Biochemist: The target is a sulfurtransferase from a Legionellales bacterium: MIKEISSSEAYGILQESVDAVLIDVRTKMEYEYVGHPKDSIHIALKEPPEWKTFSSFVHDVSSLLKEKFPDVGDLPSIKIFLICRSGKRSSEAALLLEADGYKYLFNVYDGFEGDKNINGHRNLINGWRFSNLPWEQN

The starting nanobody, numbered sequentially along its chain, is: EVQLVESGGGLVQTGGSLRLSCTASGSLSIFDPMGWYRQVPGTQYELVAGIISEGDTLYEDSVKGRFTISRDNAKNTLYLQMNSLKPEDTGMYYCAGYYESRSTSSWGQGTQVTVSS

Structural biologist: All the structures and binding effects discussed here are computed predictions, not measurements.

Biochemist: How does I52L, in CDR2, fare against the starting design?

Structural biologist: It is predicted to fare worse, so the start remains the incumbent. The binder's Ile52 packs against the target's Val34, whereas the leucine mutant has no reliable pose. Moving the side-chain branch may spoil the fit in this setting, but the contacts cannot confirm that.

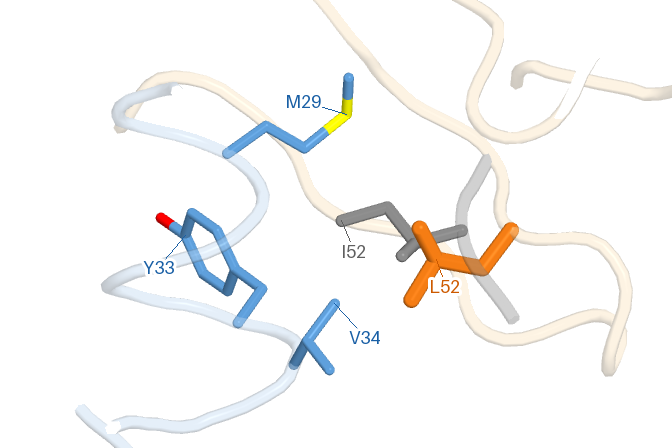
I52L beside target Met29, Tyr33 and Val34, with the old side chain gray, the new one orange and target residues blue. Only one of the repeated predictions is pictured each time, with dashes for its possible hydrogen bonds; the text follows the consensus of the predictions, so the two can differ.

Biochemist: What does P33E, in CDR1, do to the bound state?

Structural biologist: The prediction is that it destabilises it. The binder's Pro33 rests against the target's Met29. Glutamate trades that rigid, nonpolar ring for a flexible, charged chain, and this mutant cannot be placed with confidence, leaving the cause open. Proline stays.

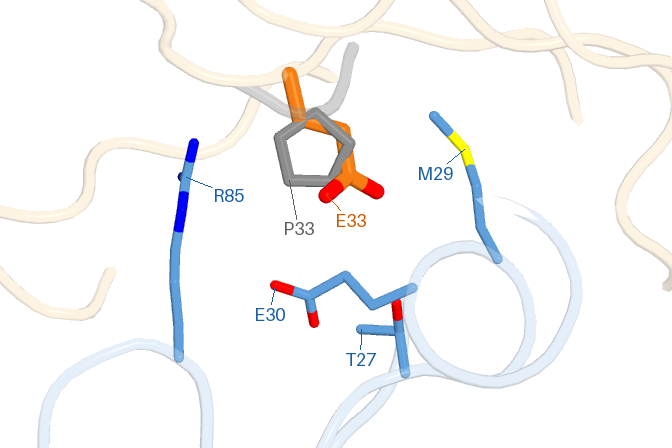
P33E with target Thr27, Met29, Glu30 and Arg85.

Biochemist: Is binding preserved, improved or reduced by G50R and L58R together in CDR2?

Structural biologist: Predicted binding is reduced, and neither edit is kept. The binder's Gly50 only grazes target Met29, while its Leu58 lies against target Met29 and Tyr33. No dependable pose emerges with the arginines. Long, positive side chains may crowd this patch, though I cannot blame either individually.

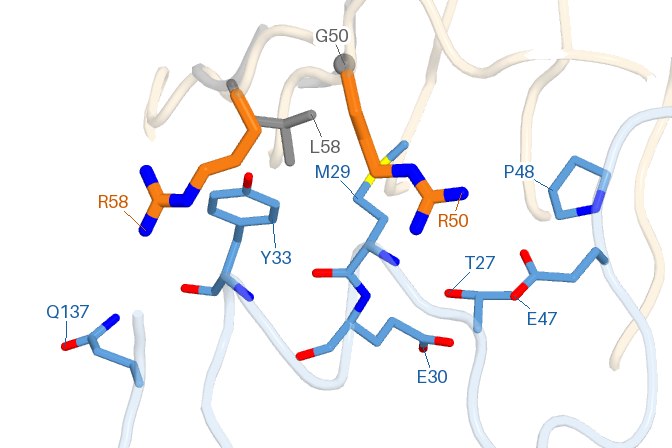
G50R and L58R, overlaid on the earlier pose, near target Thr27, Met29, Glu30 and Tyr33.

Biochemist: How does the mutant with S101D and S103D, both in CDR3, compare?

Structural biologist: It fares better in the prediction and becomes the incumbent. Both serines merely brush the target's Lys88, and so does the new Asp101. The binder's Asp103 forms a salt bridge with target Lys46, despite sitting near the like-charged target Glu92. Added negative charge plausibly suits this lysine-bearing region, but the paired edits share the credit.

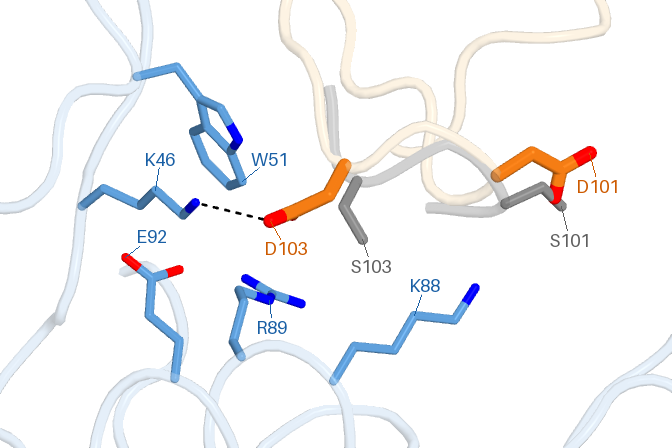
S101D and S103D with target Lys46, Trp51, Lys88, Arg89 and Glu92.

Biochemist: With those aspartates present, how does P33E affect the bound state?

Structural biologist: Here it is predicted to stabilise it, and we carry it forward. In place of proline's contact with target Met29, the binder's Glu33 packs against target Trp51 and pairs with target Arg85, although the target's negative Glu30 is close.

Nearby, the binder's Asp32 gains packing against target Arg85 and a salt bridge to target Arg122, which the binder's Glu100 gives up. The binder's Ser53 reaches target Val34, and its Trp107 loses a hydrogen bond to the backbone of target Pro49. Since this same edit scores against the original design, its value seems to depend on context. Perhaps the aspartates settle a pose in which glutamate can find a partner.

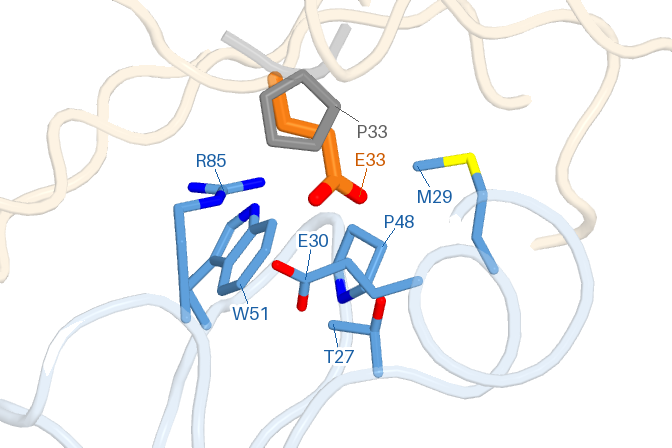
P33E among target Thr27, Met29, Glu30, Pro48, Trp51 and Arg85.

Biochemist: What happens to binding with Y98V, in CDR3?

Structural biologist: It is predicted to improve, making this the incumbent. The binder's Tyr98 contacts target Trp51 and Arg89; valine keeps only the tryptophan, and the pose shifts. The binder's Glu33 leaves target Trp51, hydrogen-bonds to target Thr27 and approaches the like-charged target Glu47. Its Leu58 picks up target Glu32, while its Asp32 loses the packing on target Arg85 and the bridge to target Arg122. My inference is that the smaller side chain lets the nanobody seat itself more comfortably.

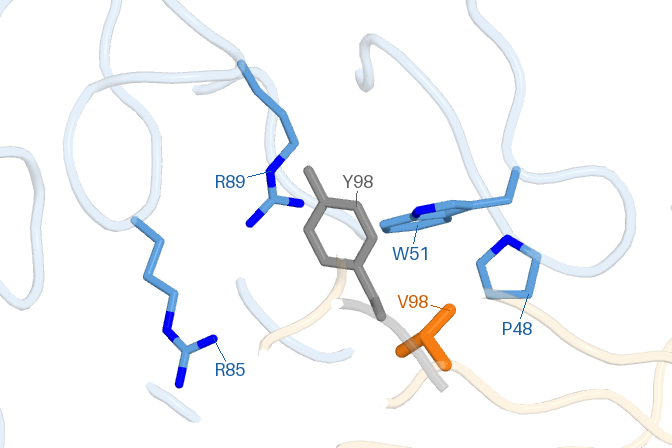
Y98V with target Pro48, Trp51, Arg85 and Arg89.

Biochemist: How does E100F, also in CDR3, fare against the incumbent?

Structural biologist: The modelling has it faring better, so it is kept. By now the binder's Glu100 has no consistent partner. Phenylalanine nestles among the target's Thr27, Glu30, Trp51, Arg85 and Arg89. An aromatic ring can lie against both tryptophan and the flat faces of arginines, which probably makes better use of this space.

The binder's Arg102 loses its contacts with target Glu30 and Trp51. Meanwhile its Asp103 regains a lapsed bridge to target Lys46 and hydrogen-bonds to target Trp51, and its Glu60 pairs with target Lys28.

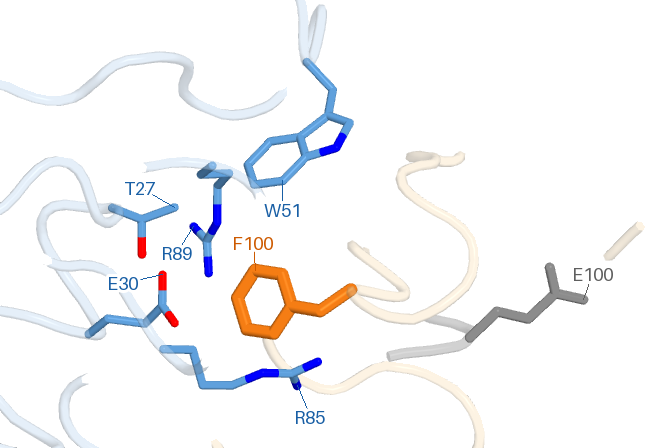
E100F, with the old binder overlaid on the new pose, among target Thr27, Glu30, Trp51, Arg85 and Arg89.

Biochemist: How would you characterise the impact of L58D, in CDR2?

Structural biologist: The computed bound state is about as stable as before, so the incumbent stands. The binder's Leu58 touches target Met29. Aspartate keeps that contact, packs against and hydrogen-bonds to target Tyr33, and forms a salt bridge with target Lys28. However, the binder's Glu60 loses that same lysine, its Phe100 loses target Arg89, and its Ile52 exchanges target Tyr33 for Glu30. The gains and losses appear to cancel.

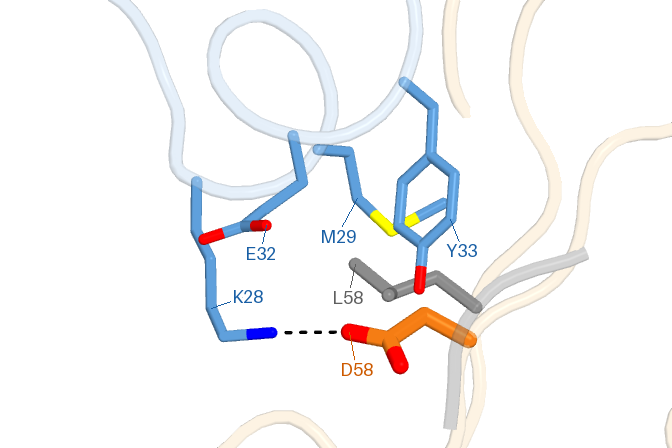
L58D with target Lys28, Met29, Glu32 and Tyr33.

Biochemist: Does S105G, in CDR3, preserve, improve or reduce binding?

Structural biologist: Predicted binding is roughly preserved, and the incumbent is unchanged. The binder's Ser105 hydrogen-bonds to the backbone of target Pro49 and leans on target Trp51. Glycine loses the bond and hardly reaches the tryptophan, suggesting that those serine contacts contribute little overall.

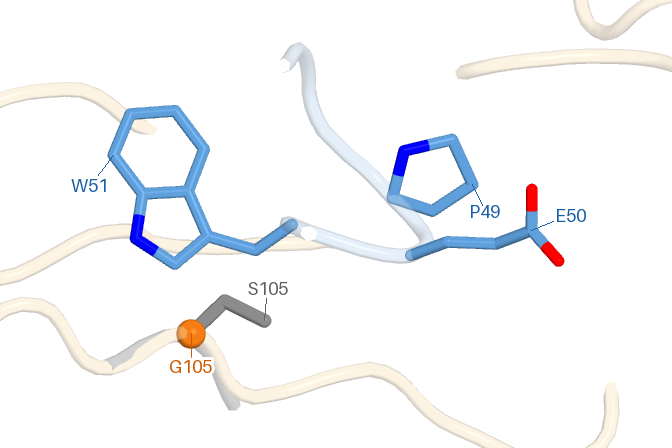
S105G beside target Pro49, Glu50 and Trp51.

Biochemist: How does I52L fare on the present incumbent?

Structural biologist: About equally, by prediction, so it is not adopted. Either side chain at binder position 52 now packs against target Met29 and Tyr33, although the mutant loses the bridge from binder Glu60 to target Lys28. In the starting design this position faces target Val34, and its changed surroundings may explain why leucine is now tolerated.

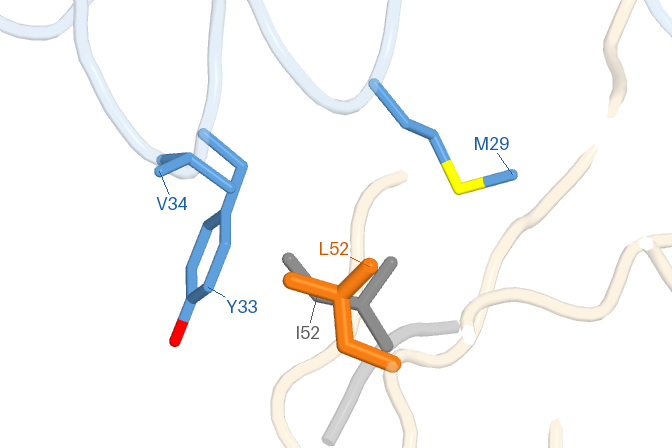
I52L with target Met29, Tyr33 and Val34.

Biochemist: What is the effect of D56A, in CDR2, on the bound state?

Structural biologist: It is essentially unaltered in the model, and aspartate stays. The binder's Asp56 both packs against and hydrogen-bonds to target Tyr33. Alanine retains just the packing, so the hydrogen bond looks dispensable.

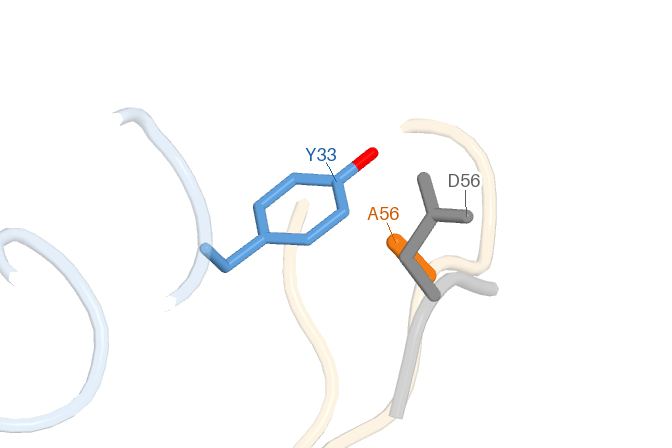
D56A beside target Tyr33.

Biochemist: And how does binding respond to D103F, in CDR3?

Structural biologist: Predicted binding is greatly reduced, and the edit is dropped. The binder's Asp103 bridges to target Lys46 and hydrogen-bonds to target Trp51. Phenylalanine can do neither, and the mutant has no trustworthy pose. Lost polar pairing, added bulk or both could be responsible.

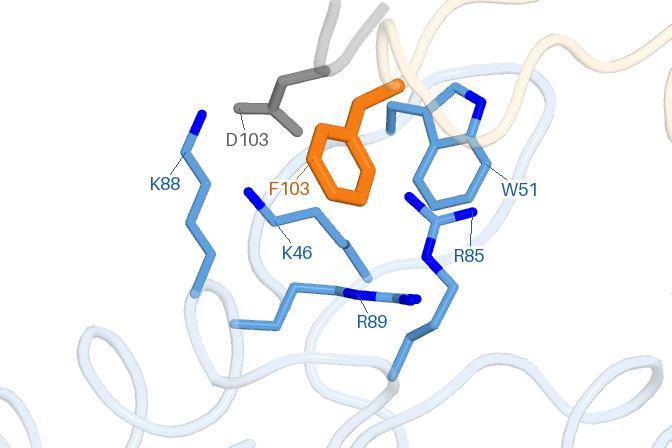
D103F with target Lys46, Trp51, Lys88 and the neighbouring Arg85 and Arg89.

Biochemist: How does a mutant combining I52L, L58D and S105G compare?

Structural biologist: It is predicted to fare better and takes over as the incumbent, although each edit alone is about neutral on the same background. The binder's Leu52 keeps target Met29 and Tyr33. Its Asp58 holds on to Met29 while adding the bridge to target Lys28 and the packing and hydrogen bond with Tyr33. Its Gly105 gives up the bond to target Pro49 and most contact with target Trp51.

Elsewhere, the binder's Asp101 gains a backbone hydrogen bond with target Lys88, and its Glu60 loses target Lys28. Like charges also draw close: binder Glu54 to target Glu113, and binder Asp103 to target Glu92. The contacts do not clearly explain the gain, which belongs to the combination.

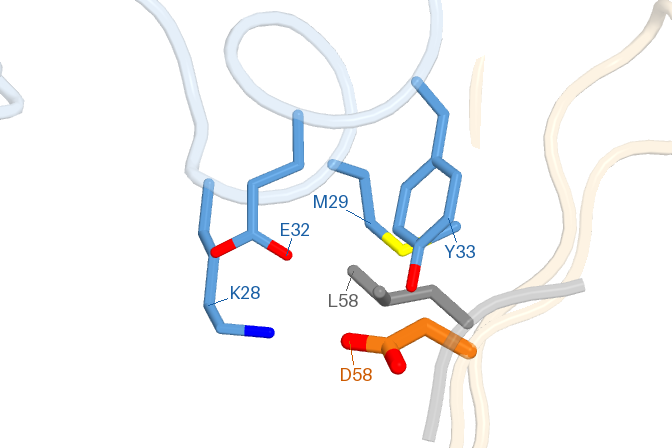
L58D with target Lys28, Met29, Glu32 and Tyr33.

Biochemist: What do D56N in CDR2 and F100L in CDR3 do to the bound state?

Structural biologist: Its predicted stability hardly changes, so the incumbent stays. The binder's Asn56 packs against target Tyr33, as aspartate does. Its Leu100 keeps target Trp51 and Arg85 but loses phenylalanine's reach to target Thr27, Glu30 and Arg89. The backbone bond between binder Asp101 and target Lys88 also goes. At least alongside asparagine, a smaller hydrophobic side chain seems sufficient at position 100.

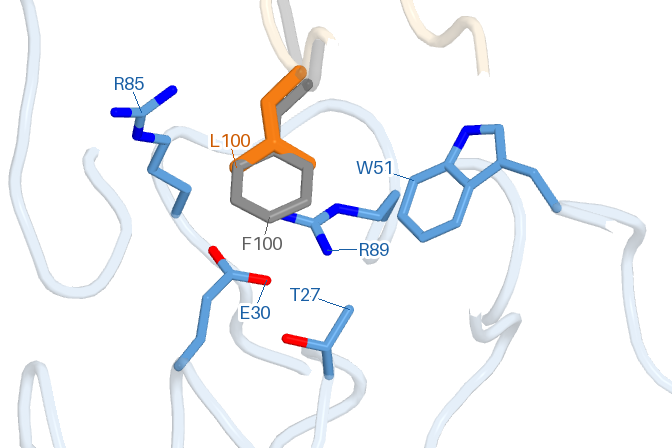
F100L among target Thr27, Glu30, Trp51, Arg85 and Arg89.

Biochemist: Is binding preserved, improved or reduced by D101G and T104G, both in CDR3?

Structural biologist: It is predicted to fall sharply, and neither edit is kept. In the incumbent, the binder's Asp101 forms salt bridges with target Arg85, Lys116 and Arg122, besides its backbone bond with target Lys88. Its Thr104 scarcely meets target Trp51. The double-glycine mutant yields no convincing pose. Removing the charge from that basic cluster is a likely cause, but glycines may also loosen the loop, and this mutant cannot separate the effects.

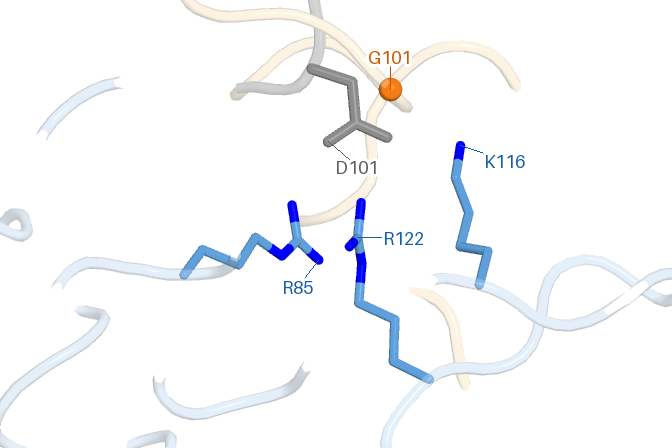
D101G with target Arg85, Lys116 and Arg122.

Biochemist: Which design comes out best overall?

Structural biologist: The one carrying P33E, I52L, L58D, Y98V, E100F, S101D, S103D and S105G. It is predicted to bind far better than the start, with a confidently modelled interface. Its sequence is: EVQLVESGGGLVQTGGSLRLSCTASGSLSIFDEMGWYRQVPGTQYELVAGILSEGDTDYEDSVKGRFTISRDNAKNTLYLQMNSLKPEDTGMYYCAGVYFDRDTGSWGQGTQVTVSS

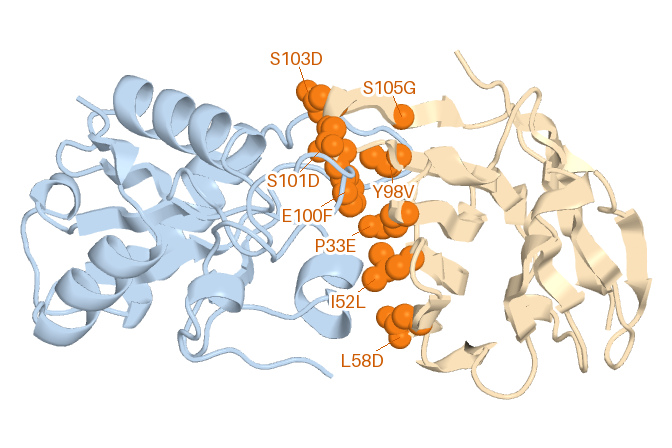
The final complex, with the target pale blue, the binder pale orange and side chains that differ from the start as orange spheres.

Biochemist: So what does this target want from a binder?

Structural biologist: The predictions favor acidic side chains facing its basic residues: binder Asp101 at target Arg85, Lys116 and Arg122, binder Asp103 at target Lys46, and binder Asp32 at target Arg85. They also favor hydrophobic packing on target Trp51, from a compact valine at binder position 98 and phenylalanine, or possibly leucine, at 100. The framework's Tyr37, Tyr45 and Trp107 cover the target's Pro48 to Glu50 loop throughout the final pose, though none is varied here.

Around target Met29, the favored binder residues are Leu47, Glu33 once the CDR3 aspartates are present, and Leu52 with Asp58 when accompanied by Gly105. Binder position 56 tolerates several small side chains against target Tyr33.

The predictions argue against paired arginines at binder positions 50 and 58, phenylalanine at 103, and paired glycines at 101 and 104. They also caution against dismissing an edit on a single background, since its effect can change with the rest of the interface.